# Fitting a nanobody to a bacterial DUF1659 domain

A surface that mixes greasy and charged side chains poses two problems at once. A binder must cover the nonpolar groups closely enough to exclude water, while leaving the charged groups either solvated or paired. The site considered here, on a bacterial DUF1659 domain-containing protein, is such a surface, and the binder is a nanobody (VHH). All structures and binding outcomes below are computed predictions, with no assay behind them.

Target sequence: MKGGLVMPVVVIPYDSRLQLNLVTGTDPESGKPIIKRTYFNNVKESAAEQDIFDVATQLVSLQKDSLDSIELTKNFELTS

Starting nanobody: EVQLVESGGGLVQAGGSLRLSCVASGITLRGRVLAWYRQPPGNERDWVATILNGVTLYADSVKGRFTVSRDNAKNTLYLQMNSLEPEDTATYYCWDFRSKIWGQGTLVTVSS

This is the structural model for those sequences.
């Protein structure tokens, strides 16, 4: 039965998770890179992706391990 | 001329709190990647925290206890240090990734 008012959906953002994947070595059996994962939770959803990338790359530049990739996970709640 | 001047260090008891300041001149801190580092006696400089706009990252050893912030009106970077431990004893430096300059440092000594 569809006859009532439909309220607009509300999108509630949660904090994002930043994941840095760093190359720490090479597996002698497979020849594939060995990856260490470092996580930062509680990255504000409103933070600009360029700013997140810039912080991550600058931070990694001070470490001996090279940057393989950067992942950003965003989470949202949908309600009405 | 670009300068970063740290202040606010001193002697504090374990469990205590301290706020460090880094005042910049010759540059505007707004929109820059800034960091705090520390050098414990006889050791290398270690990363503590980094800030850009709304992004803050912390070393595991200080997460939950330290808060980095910036006051653009005062052109000043802050480090609020709570629940201090003797292991936090170090000279604390601010760093600007763009100009690649260090401040002179401010000594924090945490006694047990």
């Amino acid at each position: 039965m569809k006859g009532g008012l439909v309220m607009p959906v509300v999108v509630i953002p949660y904090d994002s998770r930043l994941q840095l994947n760093l190359v720490t070595g090479t597996d002698p059996e497979s020849g594939k890179p060995i990856i260490k994962r470092t996580y930062f939770n509680n990255v504000k959803e409103s933070a600009a992706e360029q700013d997140i990338f810039d912080v991550a790359t600058q931070l990694v530049s001070l470490q001996k391990d090279s940057l393989d990739s950067i992942e950003l996970t965003k989470n949202f709640e949908l309600t009405s | 001329e670009v300068q970063l001047v740290e202040s606010g260090g001193g002697l504090v008891q374990a469990g205590g709190s301290l706020r460090l300041s880094c005042v910049a001149s010759g540059i505007t801190l707004r929109g820059r990647v800034l960091a705090w580092y520390r050098q414990p006696p006889g050791n290398e400089r270690d990363w503590v925290a980094t800030i850009l706009n709304g992004v803050t990252l912390y070393a595991d050893s200080v997460k939950g206890r330290f808060t980095v912030s910036r006051d653009n009106a005062k052109n000043t970077l802050y480090l609020q240090m709570n629940s201090l431990e003797p292991e936090d004893t170090a000279t604390y430096y601010c760093w600007d990734f763009r100009s690649k300059i260090w401040g002179q440092g401010t000594l924090v000594t945490v006694s047990s």

Residues are numbered sequentially along each chain, not by an antibody convention. The target's helical face presents acidic Asp51 and Asp54, polar Gln58, and nonpolar Ile52, Val55, Leu59 and Leu62. Its strands contribute Leu18 and Phe40, and a loop supplies Asn42, Val43, Lys44, Ser46 and Ala47.

The starting nanobody meets this site mainly through CDR2, with help from Val33 in CDR1, Phe97 in CDR3, and framework residues Tyr37 and Trp47. Every replacement is made in the nanobody. Each candidate is built on and compared with the reference, the best design so far.

## Candidate 1

With p.Leu52Pro and p.Asn53Ile in CDR2, predicted affinity falls. In the reference, Leu52 lies against target Asp51 and Val55, and Asn53 hydrogen-bonds to that aspartate. The candidate has no reliable modelled pose. Proline restricts the backbone and isoleucine cannot form a side-chain hydrogen bond, so either could be responsible.

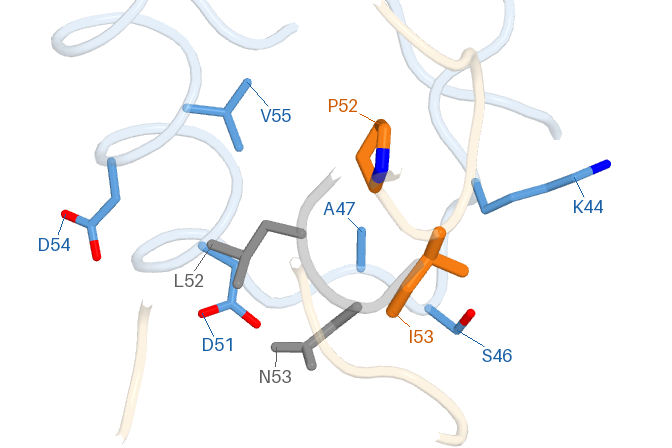
The p.Leu52Pro and p.Asn53Ile replacements near target Asp51, Asp54 and Val55, with old side chains in gray, new ones in orange and target residues in blue. The close-ups each come from a single predicted structure, whose polar contacts are dashed; the text follows the consensus of the predictions, so the two can differ.

## Candidate 2

The CDR2 replacement p.Leu57Val is predicted to be deleterious. Leu57 reaches a hydrophobic cluster formed by target Leu18, Phe40 and Val55; with valine, the nanobody cannot be placed with confidence. Valine is also nonpolar, but it is shorter and branches nearer the backbone, which may spoil the fit.

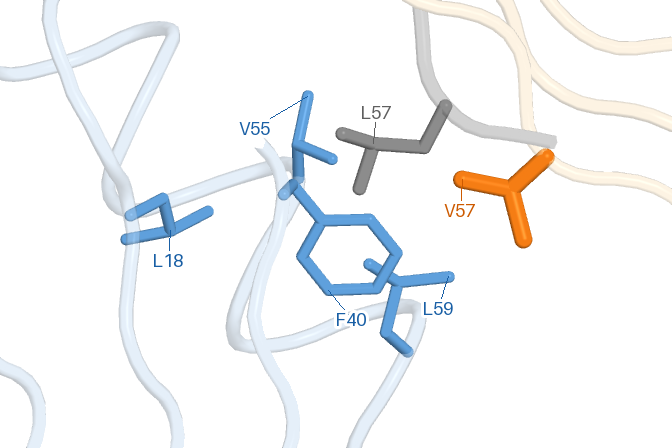
Position 57 with p.Leu57Val, beside target Leu18, Phe40, Val55 and Leu59.

## Candidate 3

A candidate carrying p.Tyr58Trp in CDR2 scores below the reference. Tyr58 only grazes target Phe40, yet the larger ring leaves the binding arrangement uncertain. So faint a contact does not explain the result.

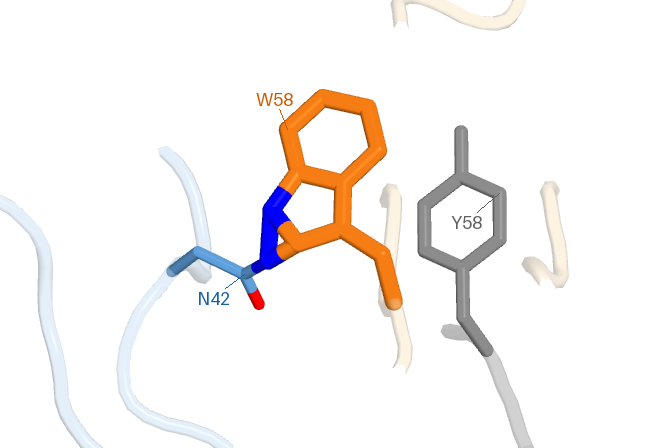
The p.Tyr58Trp replacement, shown with target Asn42.

## Candidate 4

Combining p.Asn53Arg and p.Thr56Leu in CDR2 gives what is expected to be a stronger binder. Arg53 forms a salt bridge with target Asp51, where asparagine offered a neutral hydrogen bond. Leu56 brushes target Asn42, whereas threonine had no steady partner. The charge pair is a plausible source of the gain, but neither replacement is tested alone. Both enter the reference.

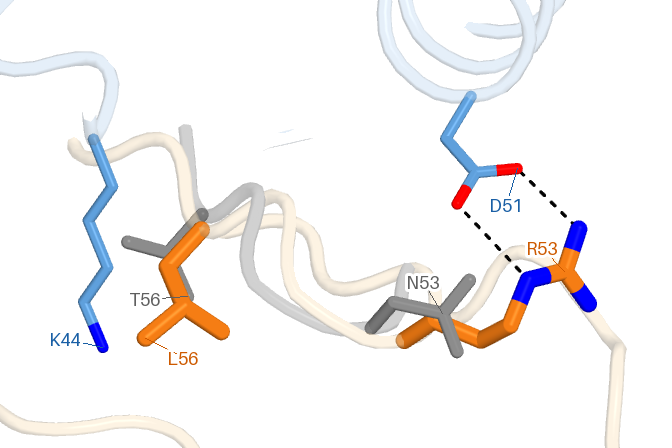
The p.Asn53Arg and p.Thr56Leu pair, with target Lys44 and Asp51.

## Candidate 5

Together, p.Leu52Ile and p.Leu56Phe are predicted to be severely damaging. The reference has Leu52 against target Asp51 and Val55, and Leu56 at the fringe near target Asn42; the candidate yields no dependable complex. Isoleucine moves a branch toward the backbone and phenylalanine adds bulk, but their effects cannot be separated.

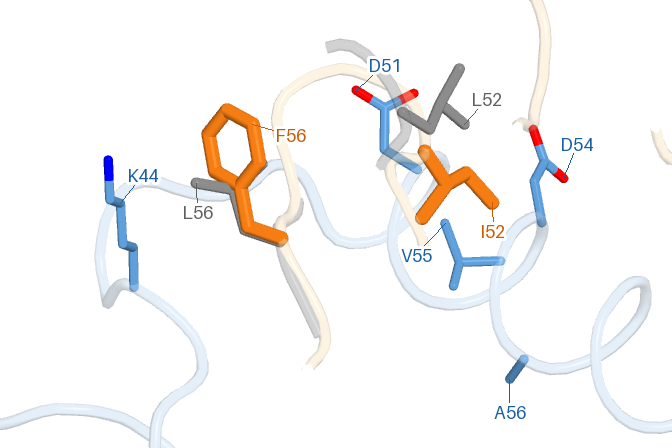
The p.Leu52Ile and p.Leu56Phe variant laid onto the earlier pose, near target Lys44, Asp51, Asp54 and Val55.

## Candidate 6

Predicted affinity falls sharply with p.Val55Phe. The nanobody's Val55, in CDR2, nestles against target Asp51, Ile52 and Val55. No trustworthy pose emerges with phenylalanine, suggesting that a compact side chain suits this spot better than an aromatic ring.

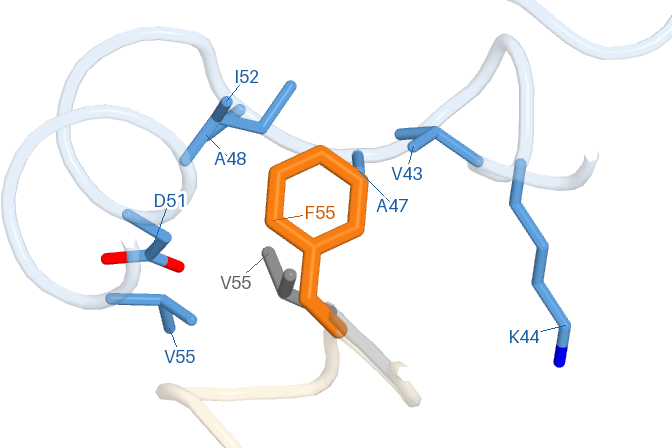
The p.Val55Phe variant laid onto the earlier pose, among target Val43, Ala47, Asp51, Ile52 and Val55.

## Candidate 7

The p.Leu57Phe candidate is expected to be a much weaker binder. Leucine's fit against target Leu18, Phe40 and Val55 gives way to an unresolved arrangement. Since both smaller valine and larger phenylalanine fare poorly, this cluster appears to select for shape as well as hydrophobicity.

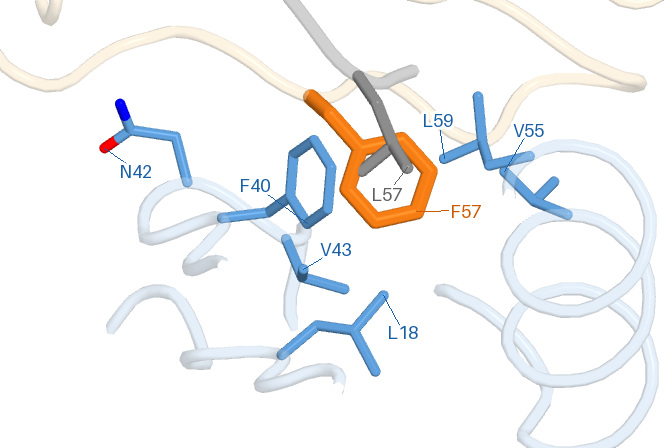
The p.Leu57Phe replacement, with target Leu18, Phe40, Val43, Val55 and Leu59.

## Candidate 8

In CDR1, p.Val33Leu is predicted to be beneficial. Valine contacts target Gln58, while the longer leucine keeps that contact and also reaches target Val55. The added carbon probably covers more of the helix's nonpolar surface. Leu33 is carried forward.

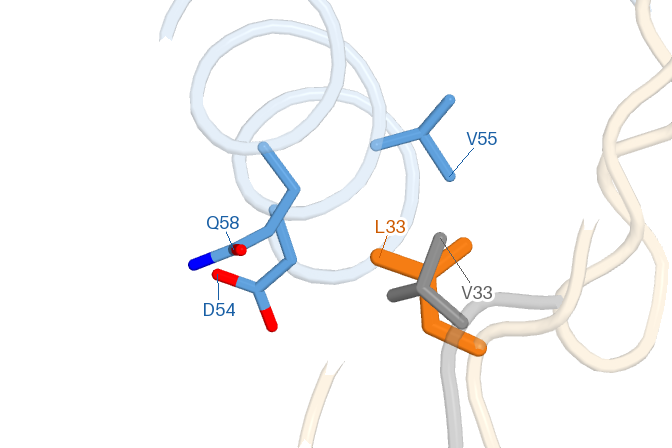
The p.Val33Leu replacement beside target Asp54, Val55 and Gln58.

## Candidate 9

With p.Gly54Glu in CDR2, predicted affinity rises markedly. Glycine, lacking a side chain, only skims target Ala47. Glutamate rests against target Ser46 and Ala47 and hydrogen-bonds to the serine, a natural donor for a carboxylate. Elsewhere, nanobody Leu57 picks up the contact with target Leu18 seen in earlier models, and Phe97 loses one with target Leu59. The gain plausibly comes from anchoring CDR2 to the target's loop. Glu54 joins the reference.

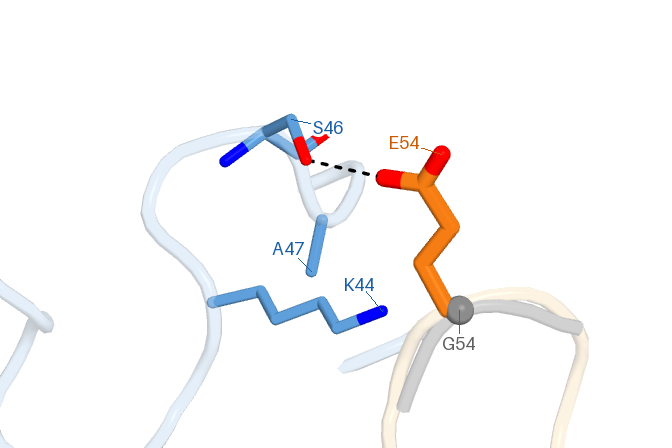
The p.Gly54Glu replacement next to target Lys44, Ser46 and Ala47.

## Candidate 10

The p.Leu57Ser candidate scores far below the reference. Its position on the target is uncertain, so no new contacts can be described. A small hydroxyl-bearing side chain is probably a poor substitute for leucine among target Leu18, Phe40 and Val55.

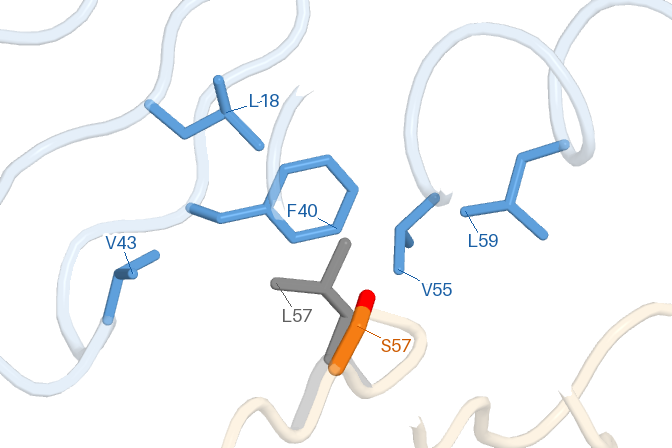
The p.Leu57Ser variant laid onto the earlier pose, facing target Leu18, Phe40, Val55 and Leu59.

## Candidate 11

Pairing p.Leu57Tyr with p.Phe97Gln in CDR3 is predicted to be strongly deleterious. In the reference, Leu57 occupies the hydrophobic cluster and Phe97 lies against target Gln58 and Leu62. The candidate settles into no convincing pose. Both replacements bring polar groups to largely nonpolar contacts, and either might account for the loss.

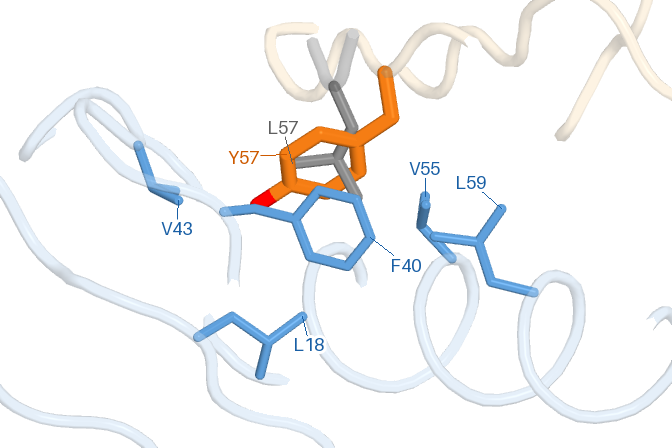
The p.Leu57Tyr replacement, with target Leu18, Phe40, Val43, Val55 and Leu59.

## Candidate 12

With p.Leu57Glu and p.Tyr58Phe, the nanobody is expected to be a far weaker binder. No credible complex is modelled. Glutamate would bring a charge to target Leu18, Phe40 and Val55, whereas phenylalanine merely removes a hydroxyl from a residue at the edge of target Phe40. The earlier results make position 57 the likelier cause, though this pair does not isolate it.

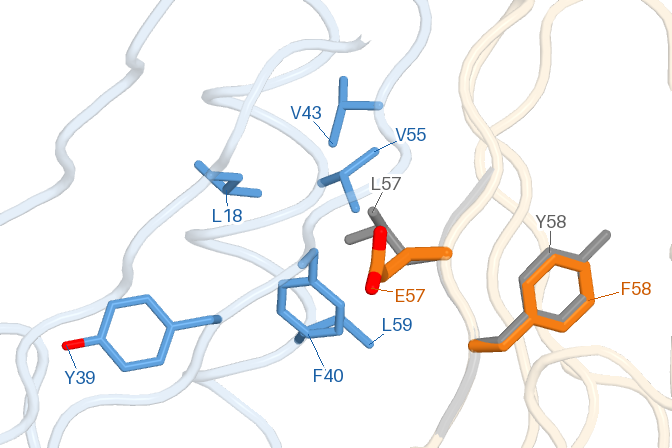
The p.Leu57Glu and p.Tyr58Phe variant laid onto the earlier pose, near target Leu18, Tyr39, Phe40 and Val55.

## Candidate 13

Predicted affinity falls with p.Leu52Tyr. Tyrosine meets target Asp51 and Val55 just as leucine does, and nanobody Phe97 regains contact with target Leu59. The contacts therefore offer no clear explanation, although a flat ring may match this surface less closely than leucine.

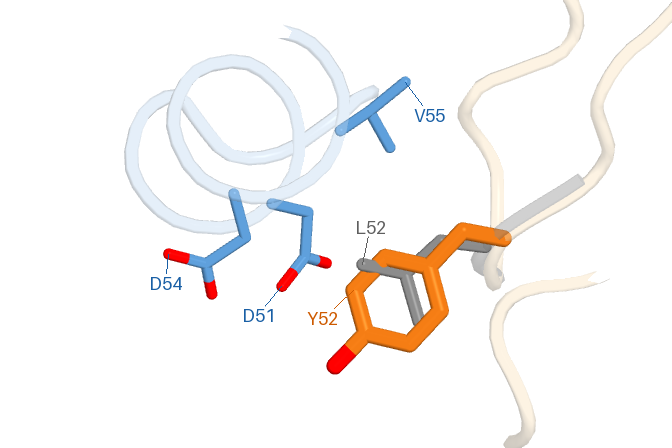
The p.Leu52Tyr replacement beside target Asp51, Asp54 and Val55.

## Candidate 14

The p.Leu52Arg candidate scores below the reference. Arginine keeps the contacts with target Asp51 and Val55 and adds salt bridges to target Asp51 and Asp54, while nanobody Phe97 again reaches target Leu59. Extra charge pairs evidently do not guarantee a predicted gain. As with tyrosine, a longer and more polar side chain may fit less well beside the target's valine.

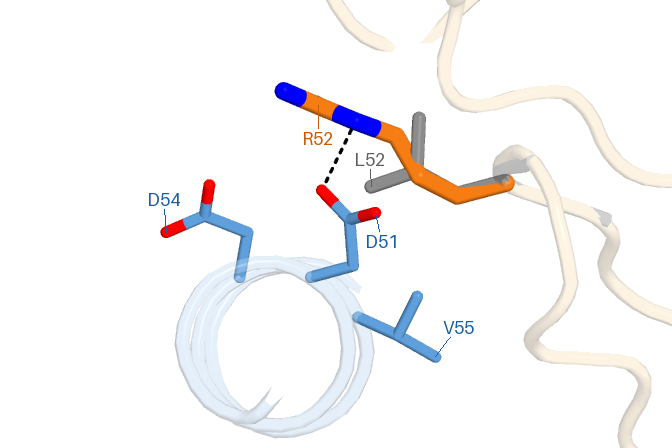
The p.Leu52Arg replacement beside target Asp51, Asp54 and Val55.

## Candidate 15

Made now in the reference containing Leu33 and Glu54, p.Val55Phe is predicted to be highly damaging. This time a pose is obtained. The ring retains valine's contacts with target Asp51, Ile52 and Val55 and extends to target Val43 and Ala47. However, nanobody Glu54 loses its hydrogen bond to target Ser46 and its contacts with Ser46 and Ala47. Because phenylalanine also fares badly in candidate 6, which lacks Glu54, the likely common cause is bulk that unseats CDR2.

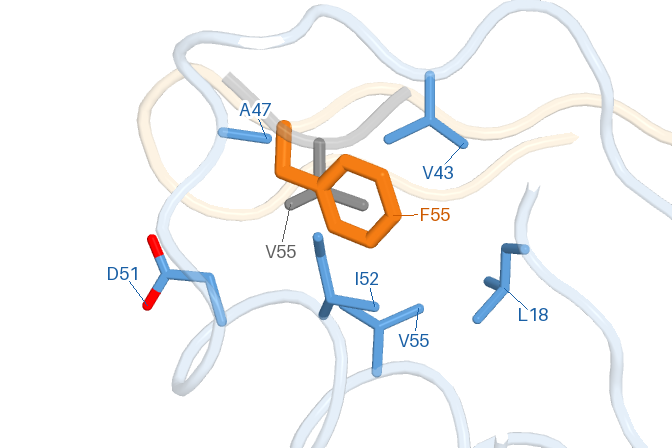
The p.Val55Phe replacement among target Leu18, Val43, Ala47, Asp51, Ile52 and Val55.

## Candidate 16

The CDR2 replacement p.Thr50Met is predicted to be deleterious. Threonine lightly touches target Val55 and Leu59, and methionine presses more fully against both. Nanobody Lys63 gains a hydrogen bond to the backbone of target Tyr39, but Trp95 in CDR3 loses contact with target Leu62. The longer side chain may shift the nanobody, improving one region at another's expense.

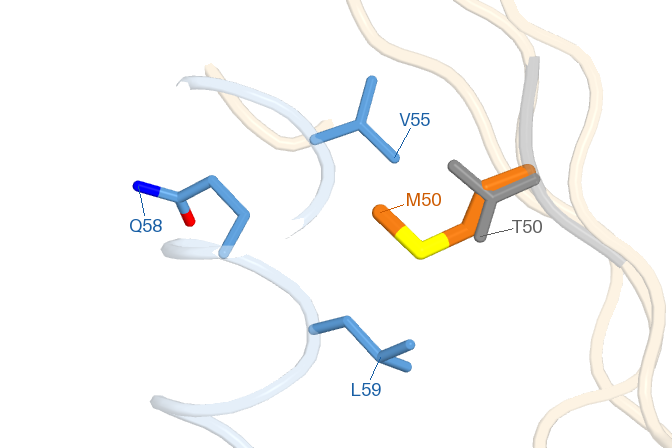
The p.Thr50Met replacement facing target Val55, Gln58 and Leu59.

## The resulting design

The best design is candidate 9, which carries p.Val33Leu, p.Asn53Arg, p.Gly54Glu and p.Thr56Leu. It is expected to be a much stronger binder than the starting nanobody, although confidence in its modelled interface is only moderate.

Final nanobody: EVQLVESGGGLVQAGGSLRLSCVASGITLRGRLLAWYRQPPGNERDWVATILREVLLYADSVKGRFTVSRDNAKNTLYLQMNSLEPEDTATYYCWDFRSKIWGQGTLVTVSS

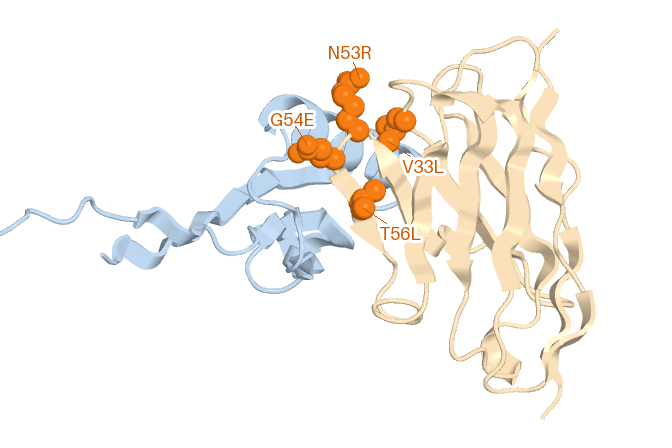
The whole final complex, with the target in pale blue, the nanobody in pale orange and side chains that differ from the start as orange spheres.

## What the target asks of a binder

The predictions favor a closely fitted hydrophobic core centred on target Val55, which nanobody Leu33, Leu52, Val55 and Leu57 all touch. Position 57 appears especially demanding: leucine spans target Leu18, Phe40 and Val55, and every candidate that replaces it loses predicted affinity. Leucine is also preferred at 33 and 52, and compact valine at 55. Aromatic residues complete the modelled interface, with Trp47 on target Phe40 and Leu59, and Tyr37, Trp95 and Phe97 on target Leu62.

Beside this core, the predictions favor polar groups with matching partners. Glu54 hydrogen-bonds to target Ser46, and Arg53, introduced together with Leu56, pairs with target Asp51.

They disfavor aromatic rings at nanobody positions 52, 55 and 57, shorter or polar side chains at 57, arginine at 52, methionine at 50 and tryptophan at 58. On this surface, added contacts are predicted to help only when the existing fit survives them.